Target, the growth inhibitor PemK from Acetobacteraceae: PLPDPEPGLVISYEFLWSHEADDGQDRGNKIRPALILLVTTENHEKTVWVSPITHTEPNNEIDGVEIPERVRNFLGLDNKRQWIIVNEINSFRWPGIDVYPLVYSSGTYEYGTIPPKLFDIVKNAQSQNSINPIQRNEIR

Starting nanobody: QVQLVESGGGLVQVGGSLRLSCVVSGSFSDDDNVGWYRQAPGKRREMVADIVGGWLTVYAGSVKGRFTISRDNAKKTSYLQMNNVKPEDTGVYYCRLTDDRDYWGQGTQVTVSS

Modelled complex:
């Protein structure tokens, strides 16, 4: 079953990049790890805000936070360098249609939770950016 | 119990600036969501800017780089600084506060003249 969403949790998610949305897409091109930044609740409904994780090094240091090797291992991410991109955000009503199970773990949708110190680094980096989030569709 | 009162609306020329204020009476926690929404005649109310969870600041694409949202927790006040305004910014601007419930102000009119 789906987990209860919490800040710091990394989920398996079909993230929609701003350039993909600009091209007219309503789906991302692939499923990737995504970090939950916040969960807000209105009238017993949860909205989740996520940043994507990518193997592509950001051009500017303020655009992303590298995930240390020890954290990648703990989460079960692959052993390639990866960054949390803090200037791209999707928001969606939980549970979202773009949340997918891990390939080899039927019924599991999450990698795990990042350490609090790394989460604080992400928050500080995000605060340096002016963000237009993409609100994802509830149905397709 | 919680009331929101917007002020600062009015007539502004294209390219000009305007600052909206929203004073909250009642409970105003540091981690409450505060935001500004707007509604043009015949259109849906849309998000302009939000401070989510007290720290995550987001903007509509149409205002990114031109508008700035801020909050003063001591004064229980939210601000929307509108710079380089455009005719499409015309509408009624509503302050929003969300904790467990959703609270709205009565709105303040902003009219951008050409």
């Amino acid at each position: 079953p789906l987990p209860d969403p919490e800040p710091g949790l990394v989920i398996s998610y079909e993230f929609l990049w701003s350039h993909e949305a600009d091209d007219g897409q309503d789906r991302g091109n692939k499923i990737r790890p995504a970090l939950i930044l916040l969960v807000t609740t209105e009238n017993h409904e949860k909205t989740v805000w996520v940043s994507p994780i990518t193997h592509t090094e950001p051009n500017n240091e303020i655009d992303g936070v590298e995930i240390p090797e020890r954290v990648r291992n703990f989460l079960g991410l692959d052993n390639k360098r990866q960054w949390i991109i803090v200037n791209e955000i999707n928001s969606f009503r939980w549970p979202g249609i773009d949340v997918y199970p891990l390939v080899y773990s039927s019924g599991t949708y999450e990698y795990g939770t990042i350490p609090p110190k790394l989460f604080d680094i992400v928050k500080n980096a995000q605060s340096q950016n002016s963000i237009n989030p993409i609100q994802r569709n509830e149905i397709r | 119990q919680v009331q929101l009162v917007e002020s600062g609306g009015g007539l502004v020329q294209v390219g000009g600036s305007l600052r909206l204020s929203c004073v909250v009476s009642g409970s105003f926690s540091d981690d409450d969501n505060v935001g500004w929404y707007r509604q043009a005649p015949g259109k849906r109310r849309e998000m302009v800017a939000d401070i989510v969870g007290g720290w995550l600041t987001v903007y509509a694409g149409s205002v990114k780089g031109r508008f700035t949202i801020s909050r003063d927790n001591a004064k229980k006040t939210s601000y929307l600084q509108m710079n380089n305004v455009k005719p499409e910014d015309t509408g009624v601007y509503y302050c929003r506060l969300t904790d467990d419930r959703d609270y709205w102000g009565q709105g303040t009119q902003v009219t951008v003249s050409s």

The site centered on PemK strand residues Leu37, Leu38 and Trp49, which, with Ile89 and helix residues Phe119, Lys123 and Gln126, received Val52, Trp55 and Leu56 of the binder's CDR2. Binder Val58, Tyr59, Gly61 and Lys64 lay along the target loop from Ser130 to Pro133, while CDR3 approached target Glu42. Numbering is sequential along each chain, not by an antibody scheme. All complexes were modeled, and all outcomes were predicted from them rather than measured.

## Design 1: G53S

The CDR2 swap G53S ranked far worse than the start. Gly53 had only grazed target Leu38, yet with serine the binder could not be placed reliably. The position may need glycine's small size or backbone freedom.

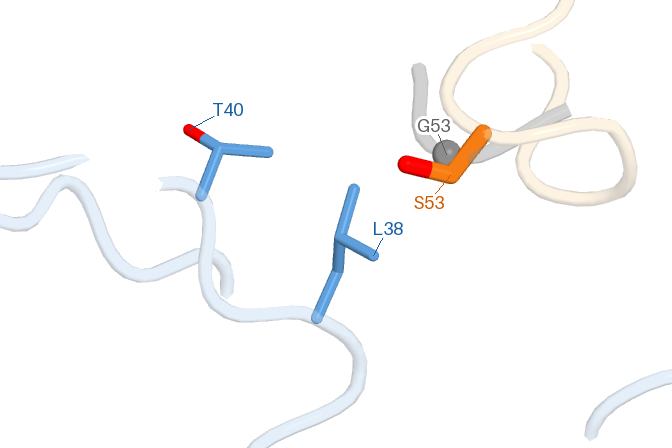
G53S near target Leu38 and Thr40, with the old side chain gray, the new one orange and target residues blue. These views use one predicted model apiece and draw its polar contacts as dashes; the discussion ignores those that don't recur across predictions.

## Design 2: W55F

W55F made binding far less likely, by the model. Binder Trp55 had rested against target Leu37, Leu38, Phe119 and Lys123, whereas the variant had no dependable pose. Phenylalanine's smaller ring probably could not span both strand and helix.

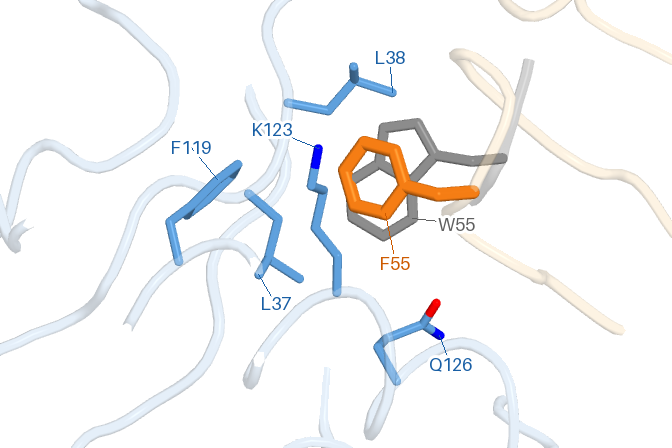
W55F among target Leu37, Leu38, Phe119, Lys123 and Gln126.

## Design 3: L56I

With L56I, the design ranked far worse. Binder Leu56 had nestled among target Leu38, Trp49, Ile89 and Gln126, but isoleucine left the docking uncertain. As the two residues match in size, branching next to the backbone was the likely problem.

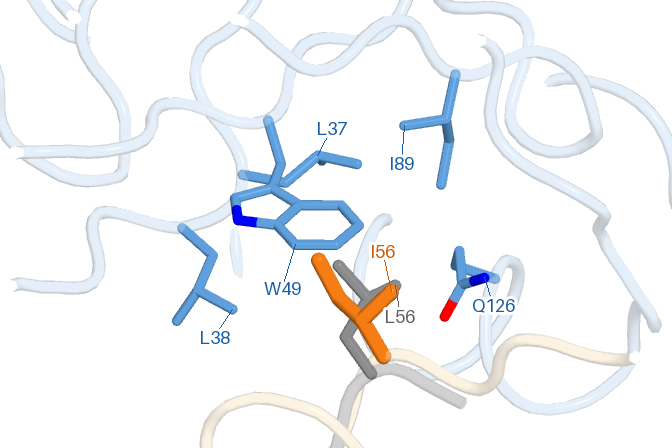
L56I beside target Leu38, Trp49, Ile89 and Gln126.

## Design 4: D102G

The CDR3 swap D102G ranked better and gave the new working design. Asp102 had held a negative charge near target Glu42, and glycine, which only brushed that residue, presumably relieved the repulsion. Binder Asp100 also gained a main-chain hydrogen bond with the backbone of target Asn43.

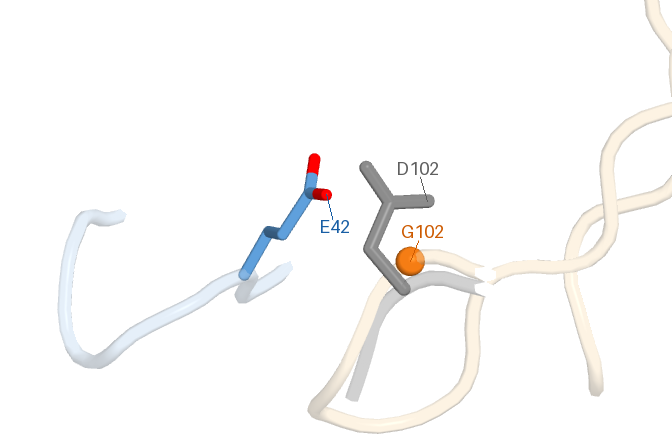
D102G next to target Glu42.

## Design 5: V58F

V58F ranked far below the working design. In CDR2, Val58 had touched target Trp49 and Pro133; phenylalanine met Ile89, Asn132 and Pro133. Binder Thr57 gained a hydrogen bond to target Gln126, but binder Trp55 lost target Leu38, binder Leu56 lost target Ile89, and the backbone bond between binder Tyr59 and target Ile131 broke. The larger ring appeared to unseat its neighbors.

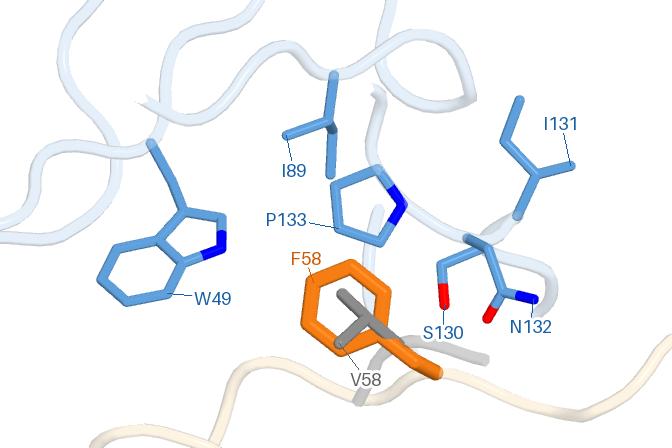
V58F with target Trp49, Ile89 and Ser130 through Pro133.

## Design 6: D100G

By the model, D100G made the nanobody more likely to bind, and the swap was kept. This CDR3 position held its backbone hydrogen bond with target Asn43 before and after, so contacts did not explain the gain. Removing more negative charge near target Glu42 may have helped.

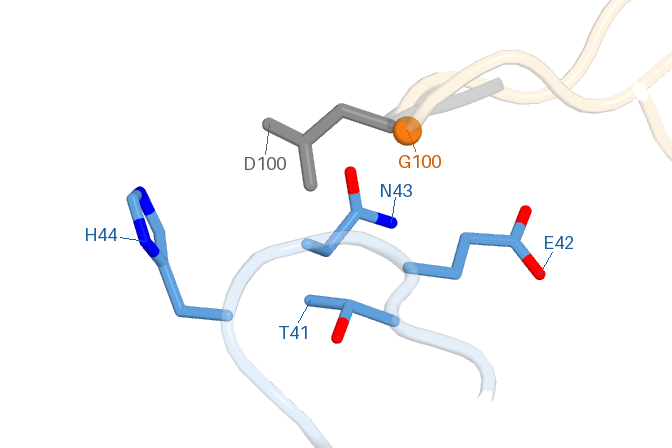
D100G alongside target Thr41, Glu42, Asn43 and His44.

## Design 7: L56P

A far worse ranking followed L56P. Binder Leu56 had contacted target Leu38, Trp49 and Ile89, and no convincing complex emerged with proline. Its short ring probably underfilled this hydrophobic patch and constrained the CDR2 backbone.

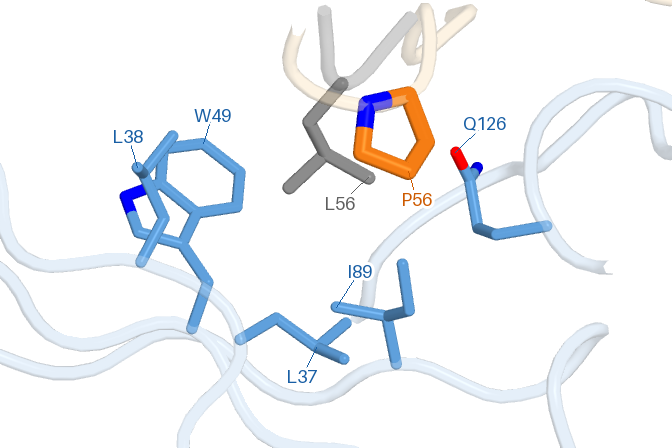
L56P laid onto the earlier design's pose, near target Leu38, Trp49 and Ile89.

## Design 8: L56F

L56F left the design far less likely to bind, by the model. Phenylalanine retained leucine's partners and added target Leu37, Gln126 and Ile131, while binder Lys64 gained a hydrogen bond to the backbone of target Ser130. These added contacts did not account for the drop, though the ring may have fitted poorly in a space suited to leucine.

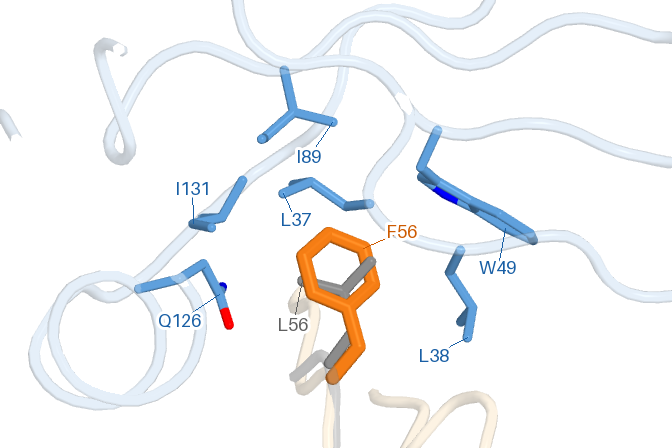
L56F among target Leu37, Leu38, Trp49, Ile89, Gln126 and Ile131.

## Design 9: F28L and T98N

Together, F28L and T98N ranked better, and both entered the working design. Position 28 in CDR1 made no lasting target contact in either form. In CDR3, Asn98 lay against target Glu42 as threonine had, and added a hydrogen bond to the backbone of target Thr41. Binder Met47 also reached target Pro133, and the backbone of binder Gly102 bonded to target Glu42. The new polar contacts plausibly helped, but neither swap was tested alone.

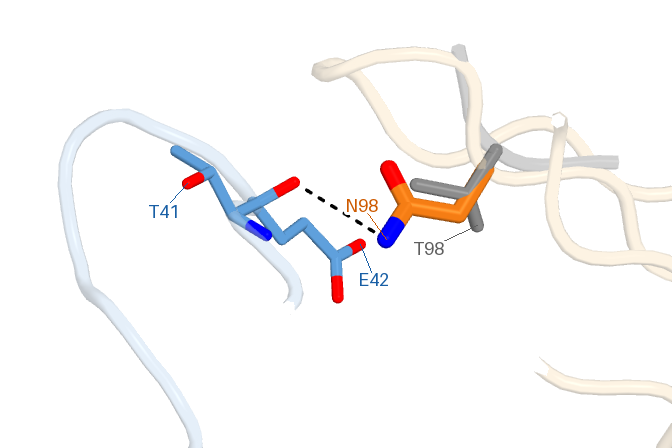
T98N beside target Thr41 and Glu42.

## Design 10: R96N

The CDR3 swap R96N ranked far worse. Arg96 had formed a salt bridge with target Glu42, whereas the short, neutral asparagine found no stable partner. Binder Met47 and Val58 parted from target Pro133 and Trp49, respectively, and binder Asn98 lost its bond to target Thr41. The charge pair therefore seemed to steady the wider interface.

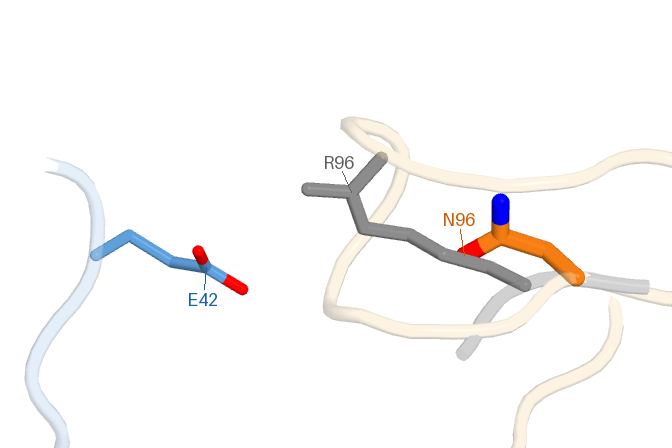
R96N near target Glu42.

## Design 11: R101L

R101L left the ranking essentially unchanged and was not kept. Both residues merely skimmed target Glu42 and Asn43, suggesting that a positive charge in CDR3 mattered little unless it was placed to pair with the glutamate.

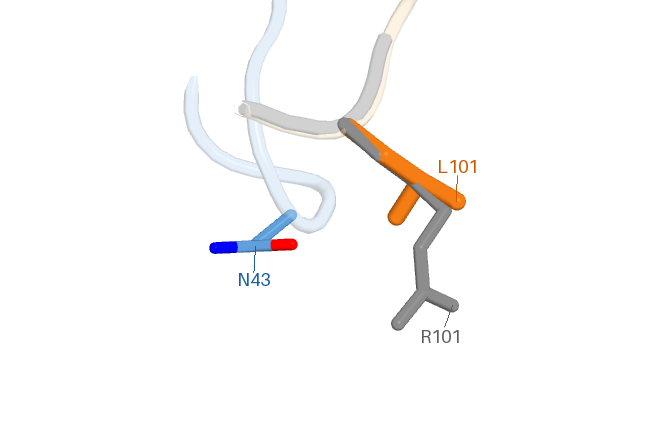
R101L near target Asn43.

## Design 12: V52T and L56M

Predicted binding became far less likely with V52T and L56M. Binder Thr52 kept valine's contacts with target Leu38 and Trp49. Binder Met56 kept target Leu38, Trp49 and Gln126 but lost Leu37 and Ile89. Binder Met47, Val58 and Asn98 lost the same contacts as in design 10. A hydroxyl on a hydrophobic surface, a more flexible side chain at 56, or both could have been responsible.

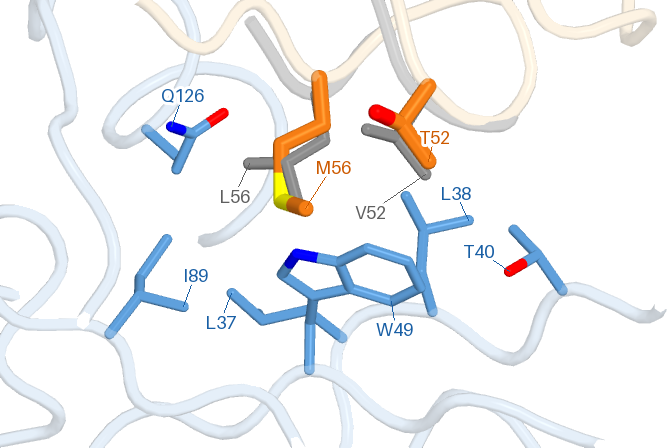
V52T and L56M with target Leu37, Leu38, Thr40, Trp49, Ile89 and Gln126.

## Design 13: N33T

N33T in CDR1 ranked better and was carried forward. Asparagine and threonine alike made only glancing contact with target Thr40, so the contacts left the improvement unexplained.

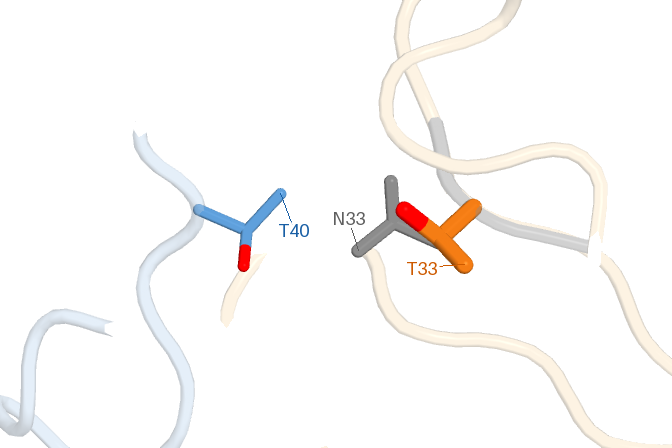
N33T next to target Thr40.

## Design 14: R96N and N98P

Combining R96N with N98P gave a far worse ranking. The salt bridge to target Glu42 vanished, and binder Pro98, lacking asparagine's amide, lost the bond to target Thr41 and scarcely reached Glu42. Binder Gly100 and Gly102 lost their backbone bonds, and binder Val58 left target Ile131. New CDR2 contacts with target Gln126 and Asn132 evidently did not compensate.

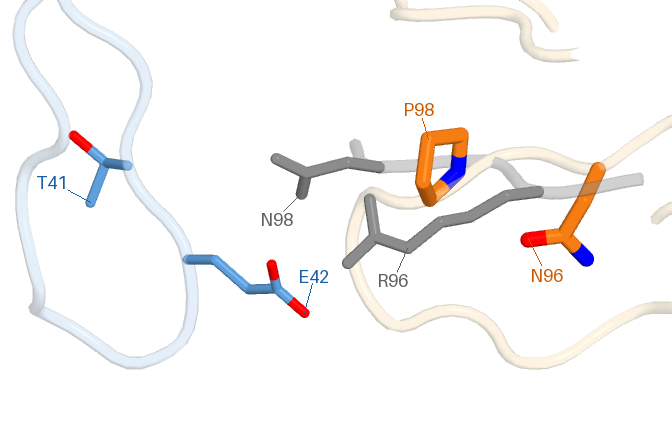
R96N and N98P beside target Thr41 and Glu42.

## Design 15: V58L and R96N

The model rated V58L with R96N far less likely to bind. Binder Val58 had touched target Trp49, Ile131 and Pro133, but leucine kept only Pro133. The salt bridge was again lost, as were the links from binder Asn98 and Gly100 to target Thr41 through Asn43, although binder Leu56 and Thr57 picked up target Gln126. Because R96N had been damaging alone, the effect of V58L remained unclear.

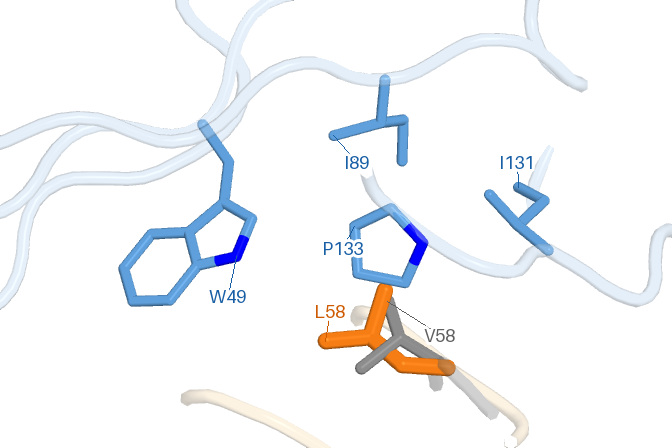
V58L among target Trp49, Ile89, Ile131 and Pro133.

## Design 16: T33R and R96L

The design carrying T33R and R96L ranked far worse. Binder Arg33, replacing a threonine that had grazed target Thr40, took over the salt bridge to target Glu42, while binder Leu96 made no sustained contact. Binder Asn98 switched its hydrogen bond from target Thr41 to Glu42. Binder Leu56 gained target Gln126, but binder Val58 lost target Trp49 and Ile131. A bridge from CDR1 apparently could not replace the one from position 96.

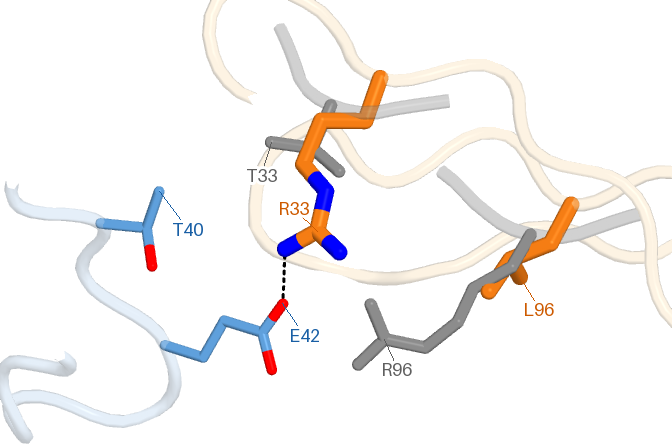
T33R and R96L near target Thr40 and Glu42.

## Design 17: L56F

Repeated on the updated working design, L56F ranked far worse. The ring added target Leu37 and Gln126 to leucine's contacts with Leu38, Trp49 and Ile89, while binder Val58 lost target Trp49. As before, broader contact may have come with a poorer fit.

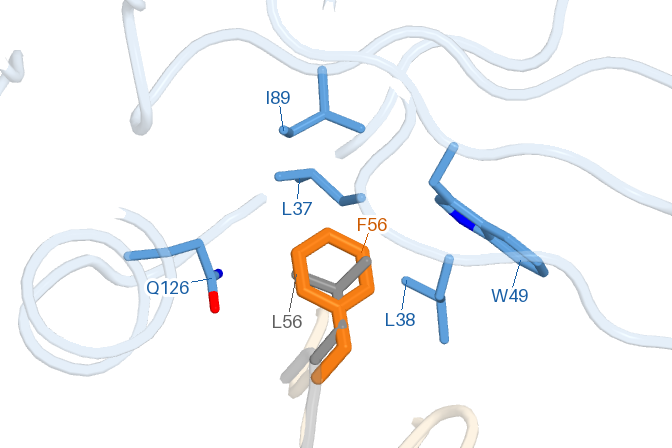
L56F with target Leu37, Leu38, Trp49, Ile89 and Gln126.

## Final design

The best design was design 13, which carried F28L, N33T, T98N, D100G and D102G and ranked far better than the start.

Final sequence: QVQLVESGGGLVQVGGSLRLSCVVSGSLSDDDTVGWYRQAPGKRREMVADIVGGWLTVYAGSVKGRFTISRDNAKKTSYLQMNNVKPEDTGVYYCRLNDGRGYWGQGTQVTVSS

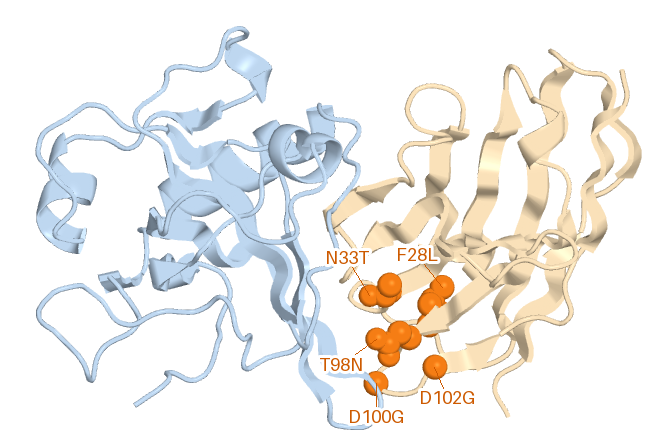
The final complex, with PemK pale blue, the nanobody pale orange and side chains that differ from the start as orange spheres.

The predictions favored a closely fitted hydrophobic CDR2. Binder Val52 and Leu56 covered target Leu38 and Trp49, the large ring of binder Trp55 reached from strand to helix, and the compact binder Val58 sat between target Trp49 and Pro133. Binder Met47, Tyr59, Gly61 and Lys64 held the target's Ser130 to Pro133 loop, largely through hydrogen bonds involving the backbone.

Around target Glu42, they favored a positive arginine at binder position 96, a hydrogen-bonding asparagine at 98 (introduced only alongside F28L), and glycines at 100 and 102, whose backbones bonded to the target. They disfavored acidic residues at those two positions, removal or relocation of the arginine at 96, serine in place of Gly53, a smaller ring at 55, an aromatic ring at 58, and every replacement tried for Leu56.